# Side-chain choices in a minibinder against Desmoglein-3

The target was a cadherin domain of human Desmoglein-3, an adhesion protein of the desmosomes that join epithelial cells.

Target sequence: EWVKFAKPCREGEDNSKRNPIAKITSDYQATQKITYRISGVGIDQPPFGIFVVDKNTGDINITAIVDREETPSFLITCRALNAQGLDVEKPLILTVKILDINDNPPVFS

Starting minibinder, 76 residues: SDEDDELFDLYQRIRQRINRRIIRLKNMIEATGGGGNAPRNRMIIRILEMIKKILRTRVNRRLERLQAEEEAAYSQ

The predicted pose of the binder on its target:
């Protein structure tokens, strides 16, 4: 079974200072070699390569600035694979929310 | 906040301690060929697996709550 979290990211900002913005782990990691993979919009479907996973640790980094109007959240499909390339967990859908910029300009009197 | 990272790391440490004990019990069962205290050791393993499941459920719920708090702080 999975344990996971994902931090929200702000649109229009460099969120890489907060990397890893998400982490995943399978219980099977404690007893066998596990390779983590991620897929979906923002990864292997356009826009490509926004999120990357460390295949050994399950740390997920954001690599690009994102626009909430285009994508208010990313649904990341996460897999945990054994040494034979077989899933040891049911695939996880991890949600990374993209929060808007609350930018109200000052009012001059 | 780093609270998510700290909780996640704590979970991994506790999980590792439980798994080490499970491995030790499995080795004792193997060394006796399923005899001796093997039934007792199998029962303890089942209890430890149940404890891991409860721990996962509680940790996931708290991580979800922490995520929701972060979202609320950003979205306001």
């Amino acid at each position: 079974e999975w344990v996971k979290f994902a931090k929200p990211c702000r649109e229009g900002e460099d969120n890489s200072k907060r990397n890893p913005i998400a982490k995943i782990t399978s219980d099977y990691q404690a007893t066998q070699k596990i390779t983590y993979r991620i897929s979906g919009v923002g990864i292997d479907q356009p826009p490509f390569g926004i999120f990357v996973v460390d295949k050994n640790t399950g740390d997920i980094n954001i690599t690009a600035i994102v626009d909430r109007e285009e994508t208010p959240s990313f649904l990341i499909t996460c897999r945990a694979l054994n040494a034979q390339g077989l899933d040891v967990e049911k695939p996880l859908i991890l949600t990374v929310k993209i929060l808007d910029i609350n930018d109200n300009p000052p009012v001059f009197s | 906040s780093d609270e998510d990272d700290e909780l996640f790391d704590l979970y991994q440490r506790i999980r590792q301690r439980i798994n080490r004990r499970i491995i030790r019990l499995k080795n004792m069962i193997e060394a006796t060929g399923g005899g001796g205290n093997a039934p007792r050791n199998r029962m303890i393993i089942r209890i430890l697996e149940m404890i891991k499941k409860i721990l996962r459920t509680r940790v996931n719920r708290r991580l979800e709550r922490l995520q929701a708090e972060e979202e609320a702080a950003y979205s306001q």

The site centred on two stretches of target strand, W2 to A6 and K23 to S26. There, target V3, F5 and I24 offered nonpolar surface among the positive charges of target K4, K7 and K23. Binder helix 1 touched both stretches, while helix 2 ran from target E1 toward target P8, R10 and L99.

Every effect on binding described here, like every structure, was predicted by computation rather than measured. Each step was compared with the template, meaning the best design up to that point. Residues belong to the binder unless labelled as the target's.

## 1. F8V

In helix 1, F8 lay against target V3, F5, K23, I24 and T25. With valine there, computed binding went down sharply. No reliable bound arrangement emerged, perhaps because a short, branched side chain could not span the surface that the ring had covered.

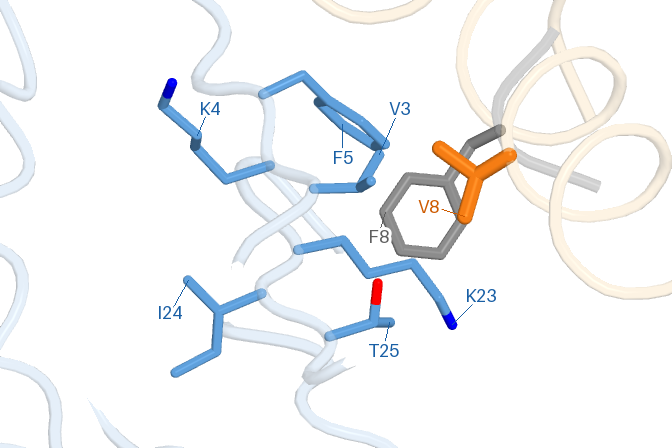
F8V beside target V3, F5, K23, I24 and T25, with the old side chain gray, the new one orange and target residues blue. Here and below, any dashes link polar atoms that lie close in one sampled model; the text counts only contacts that most of the models share.

## 2. D4W + R56H + E70V

D4 in helix 1 touched target F5. In helix 2, R56 met target V3 and formed salt bridges with target E1 and D27, while E70 rested on target P8. The combination was expected to reduce affinity.

W4 reached target F5, K7 and K23, but H56 and V70 held no lasting contact, and the binder shifted. The helix 2 losses may have outweighed anything tryptophan added.

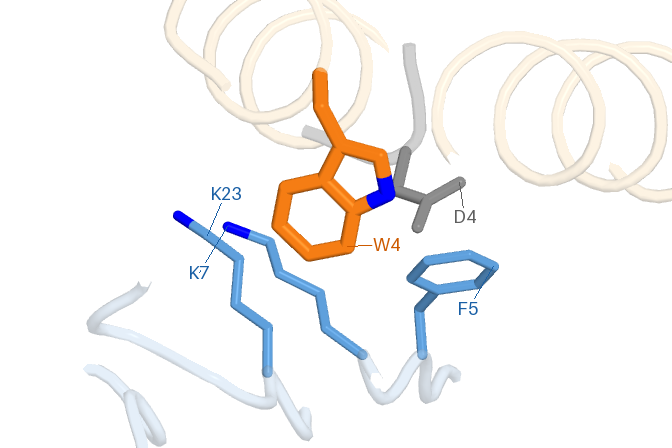
D4W with target F5, K7 and K23.

## 3. D5E + R15H + N60I

In helix 1, D5 paired with target K7 and K23, and R15 hydrogen-bonded to target T25 and S26. N60 in helix 2 bonded to the backbone of target W2 and K4. Computed binding went far down.

E5 touched target F5 and P20 but kept only the bridge to target K7. H15 rested on target D27, and I60 grazed target W2. Losing hydrogen bonds from both helices was a plausible cause.

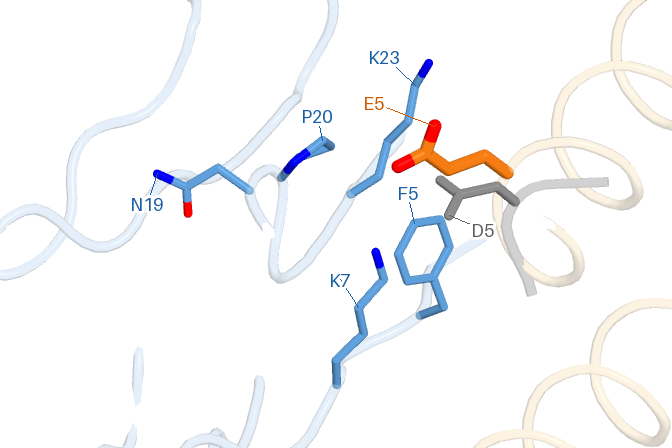
D5E with target F5, K7, P20 and K23.

## 4. F8D + N19L + E70D

F8 covered the patch around target F5, N19 in helix 1 touched target A30, and E70 touched target P8. A large reduction in affinity was expected, and the binder could not be placed with confidence. Charge against the nonpolar patch was a likely burden, although this step did not isolate it.

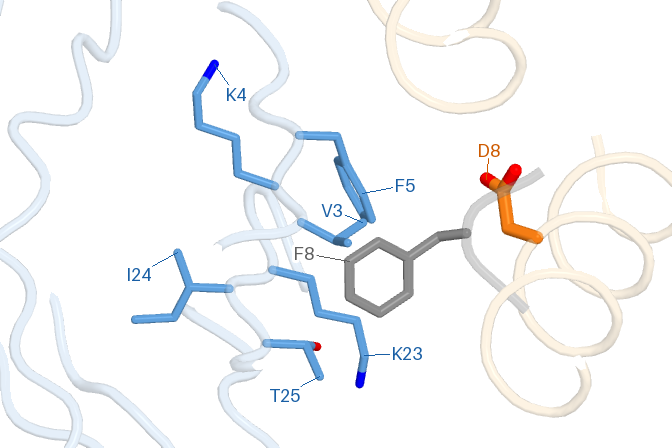
F8D among target V3, F5, K23, I24 and T25.

## 5. F8E

Glutamate alone replaced the ring lying across target V3, F5 and I24. Computed binding dropped steeply, again without a dependable model of the complex. Despite the nearby target lysines, the position seemed to need nonpolar bulk; stripping water from a carboxylate is costly.

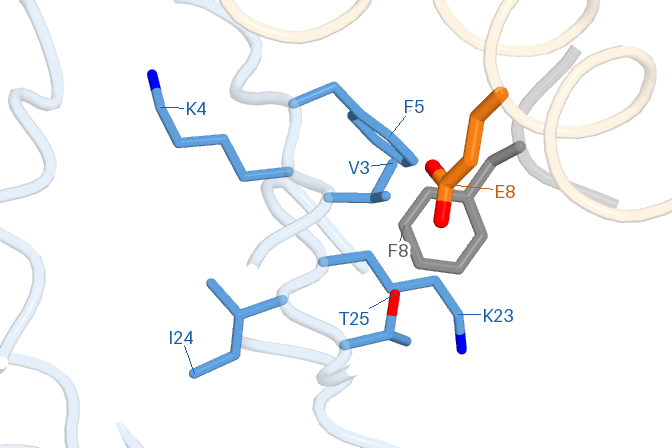
F8E among target V3, K4, F5, K23 and I24.

## 6. E64Q

E64 in helix 2 formed a salt bridge with target K4. Its neutral counterpart probably sent computed binding down. Q64 found no stable partner and the binder moved, drawing F8 off target I24 and T25. The charge pair may have helped hold the helices in register.

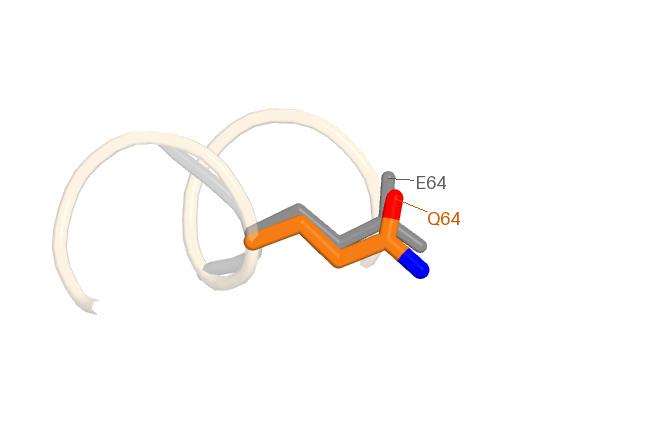
E64Q, with the old binder overlaid on the new pose.

## 7. E70D

E70 leaned against target P8. Shortening it by one carbon was expected to reduce affinity, with some doubt. D70 still touched that proline, so the local contact offered no explanation, though distant contacts were lost, including that of N19 with target A30.

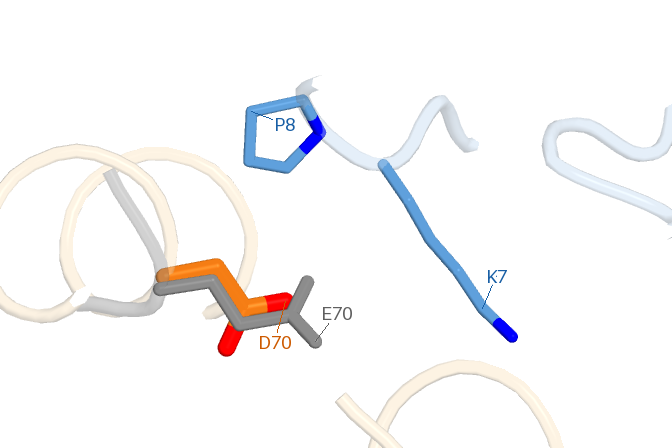
E70D beside target K7 and P8.

## 8. D5S + E70D + Y74L

D5 bridged target K7 and K23, and E70 met target P8. Near the end of helix 2, Y74 lay on target P8, R10 and L99 and hydrogen-bonded to target R18. Computed binding stayed about level, and the template was kept.

S5 hydrogen-bonded to target K23, and D70 stayed on target P8. L74 covered much of the tyrosine's site, its backbone bonding to target R10. A new salt bridge from D2 to target K7 may have offset the charge removed at position 5.

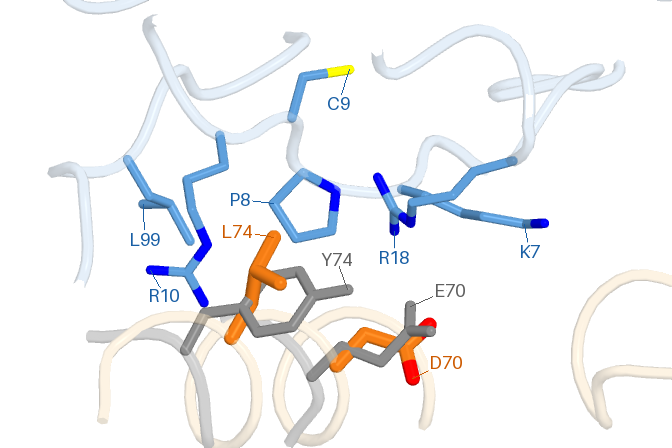
Y74L and E70D with target P8, C9, R10, R18 and L99.

## 9. L63I

From helix 2, L63 contacted target F5. Computed binding probably went down with its isomer. I63 kept that contact, but the binder shifted and F8 left target I24 and T25. Branching closer to the backbone may have disturbed the fit.

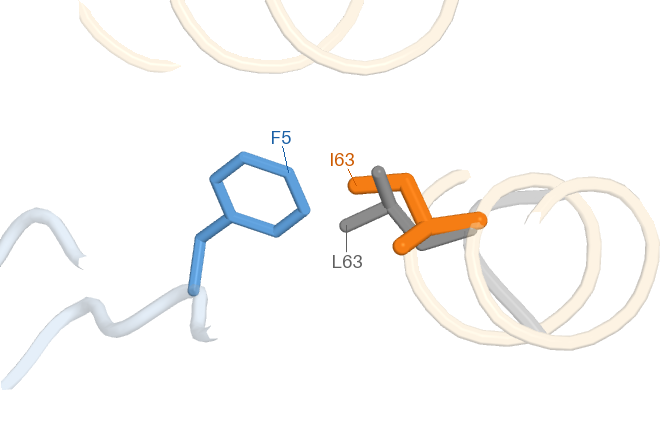
L63I beside target F5, with the old binder overlaid on the new pose.

## 10. R56K + N60D + Y74E

R56 paired with target E1 and D27, N60 bonded to the target backbone, and Y74 covered target P8, R10 and L99. Expected affinity was essentially unchanged, so none of these replacements was kept.

In a shifted arrangement, K56 only touched target E1, D60 disengaged, and E74 formed a salt bridge with target R10. That bridge and new contacts from Q12 may have balanced the losses.

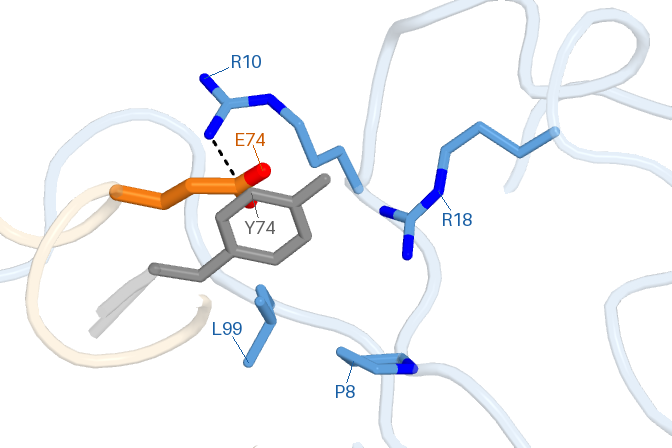
Y74E with target P8, R10, R18 and L99.

## 11. D4M

The charged side chain of D4 sat against target F5. With methionine, computed binding went up greatly, and this variant became the template.

M4 touched the same ring, and S1 gained contact with target K7. The likely benefit was better chemistry at an existing contact: a flexible, nonpolar side chain suits an aromatic surface better than a carboxylate does.

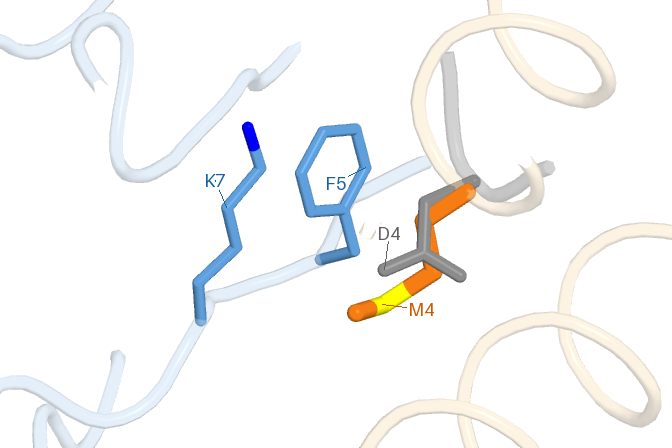
D4M beside target F5 and K7.

## 12. D5L + F8Q + Y74Q

In the M4 template, D5 paired with target K7 and K23, F8 spanned both strands, and Y74 touched target R10 and L99. These replacements were expected to reduce affinity severely.

L5 lay on target F5, P20 and K23 without salt bridges. Q8 hydrogen-bonded to target T25 and the target V3 backbone, and Q74 to target R10. The new bonds apparently could not repay the combined loss of rings and charge.

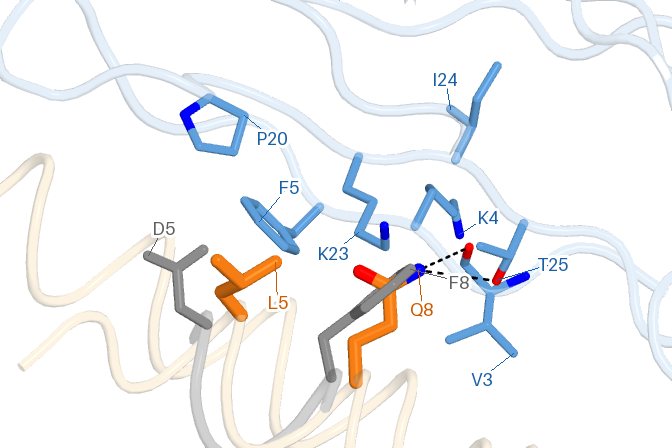
F8Q and D5L with target V3, F5, P20, K23 and T25.

## 13. D2Q + K52I + Y74L

Neither D2 in helix 1 nor K52 in helix 2 had a regular target partner, while Y74 rested on target R10 and L99. Computed binding went up, and all three replacements joined the template.

Q2 remained free, I52 brushed target D27, and L74 touched target P8, R10 and L99, its backbone bonding to the arginine. Leucine may have fitted this patch better, but it had also appeared in the neutral step 8, so the credit belonged to the set.

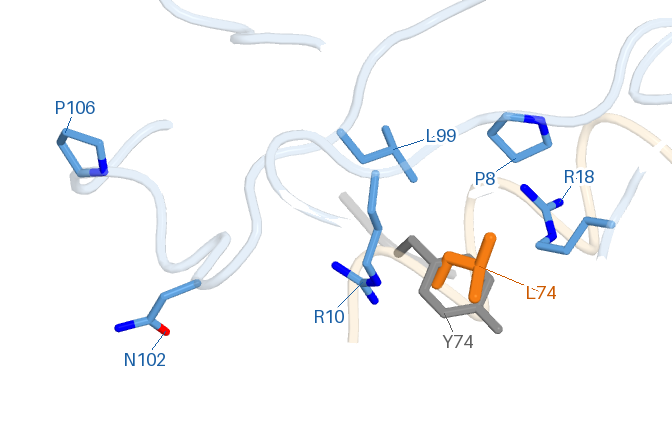
Y74L with target P8, R10, R18 and L99.

## 14. Q12T

Q12 in helix 1 now hydrogen-bonded to target T25. Threonine made little difference to computed binding and was not retained. The shorter T12 scarcely reached that partner, while Q76 gained a bond to target N102. Either the original bond mattered little or the changes cancelled.

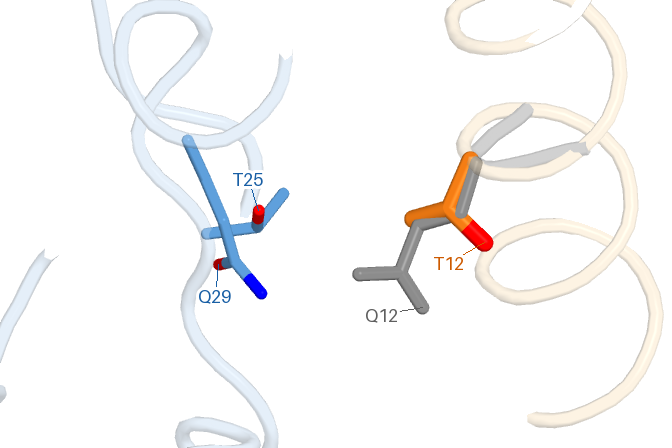
Q12T near target T25 and Q29.

## 15. M4Y

M4 nestled against target F5. Tyrosine in its place was expected to reduce affinity. Y4 touched target F5 and K7, but D5 lost its salt bridge to that lysine. A rigid, bulky ring may have crowded a spot where methionine could adapt.

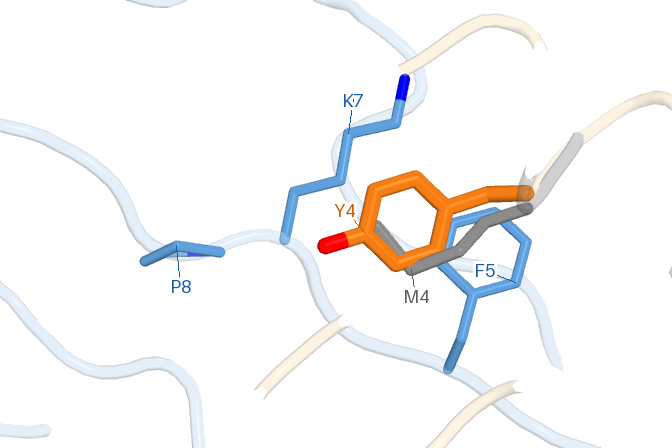
M4Y with target F5, K7 and P8.

## 16. Q16D

Q16 in helix 1 made only glancing contact with target A30. Computed binding went up slightly, and D16 entered the template. Aspartate was just as peripheral, and R15 lost its packing against target T25, so the contacts did not explain the gain.

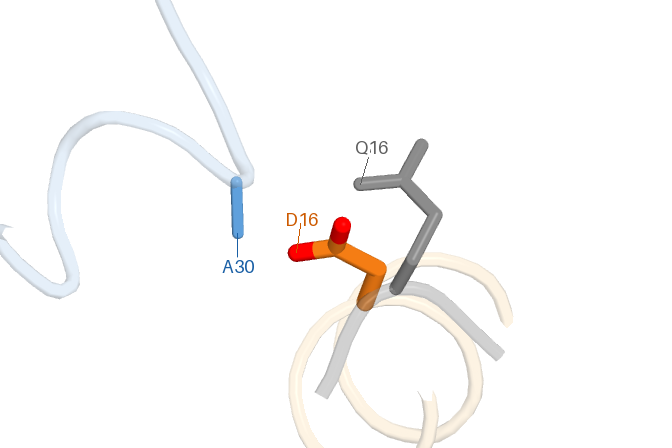
Q16D near target A30.

## 17. E71Y

E71 in helix 2 touched target P8 and formed a salt bridge with target K97. Expected affinity held about steady with tyrosine, and the template stood. Y71 lay against target P8, K97 and L99, apparently trading a charge pair for packing of similar worth.

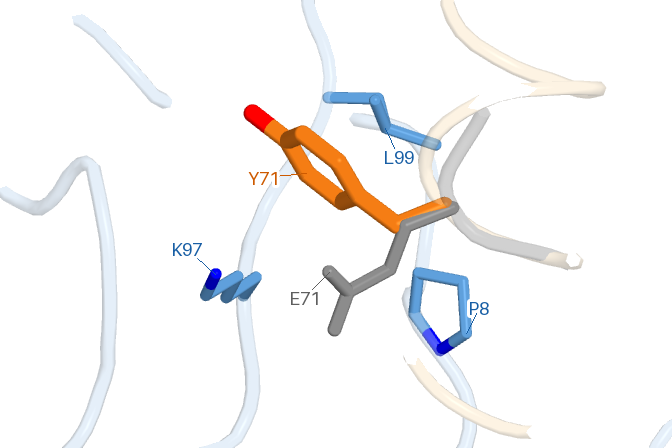
E71Y with target P8, K97 and L99.

## 18. D5E

D5 engaged both target K7 and K23. The longer acid left computed binding roughly where it was and was not adopted. E5 kept the bridge to target K7 and added contact with target F5, perhaps compensating for the lost bridge. This suggested that the drop in step 3 owed more to the other replacements, though the template had since changed.

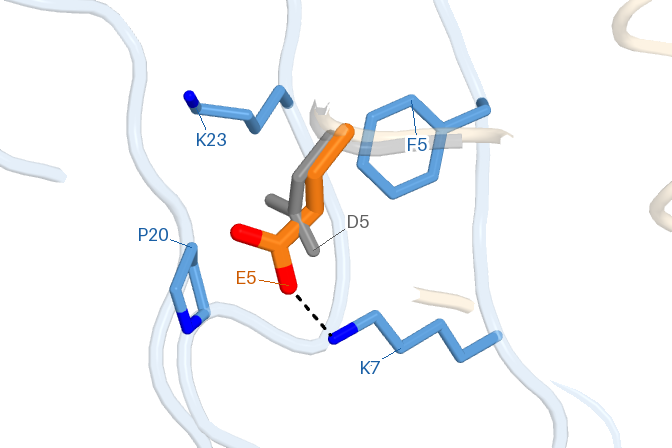
D5E beside target F5, K7, P20 and K23.

## 19. F8Q + D9P + N60I

F8 occupied the central patch, its neighbour D9 paired with target K23, and N60 bonded to the backbone of target W2 and K4. Computed binding went down by a wide margin.

Q8 hydrogen-bonded as in step 12, P9 had no lasting partner, and I60 touched target E1 and V3 without the backbone bonds. Proline may also have distorted helix 1, compounding the loss of the ring.

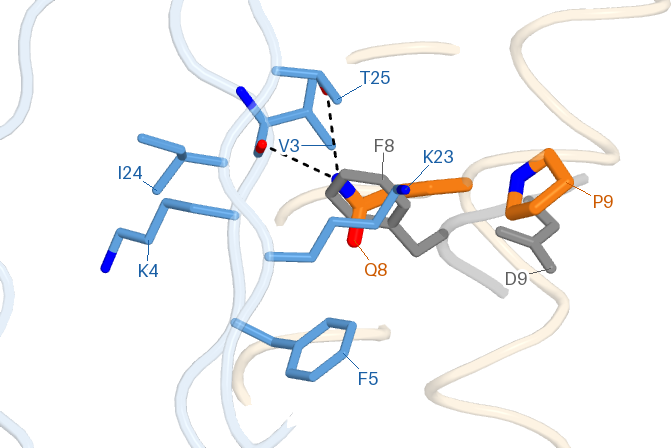
F8Q and D9P with target V3, F5, K23, I24 and T25.

## The final design and what the target wants

The best design carried D2Q + D4M + Q16D + K52I + Y74L. Its computed binding was far above that of the start, and its interface was modelled with confidence.

Final sequence: SQEMDELFDLYQRIRDRINRRIIRLKNMIEATGGGGNAPRNRMIIRILEMIIKILRTRVNRRLERLQAEEEAALSQ

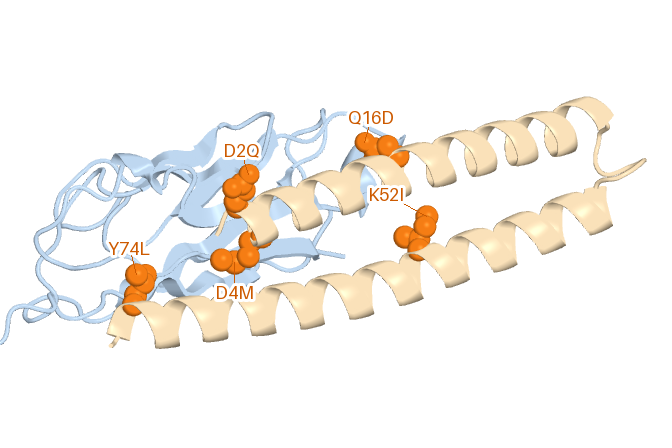
The final complex, with the target pale blue, the binder pale orange and side chains that differ from the start as orange spheres.

The predictions favored a nonpolar core around target F5: phenylalanine at position 8, flexible methionine rather than aspartate or tyrosine at 4, and probably leucine at 63. Every variant with a smaller, polar or acidic residue at position 8 fared far worse.

Around that core, they favored keeping an acid at 64 for target K4 and the longer glutamate at 70, both tentatively. The best design also retained D5 and D9 facing target lysines, R15 and R56 near target D27, and N60 bonding to the target backbone. Their individual worth remained unsettled, and positions 56 and 60 tolerated change in one combination.

The predictions allowed more freedom elsewhere: either acid at 5, glutamine or threonine at 12, and glutamate or tyrosine at 71. Leucine at 74, against target P8 and L99, belonged to a favored set. Above all, they argued against placing charge on the central nonpolar patch or giving up its aromatic packing for extra hydrogen bonds.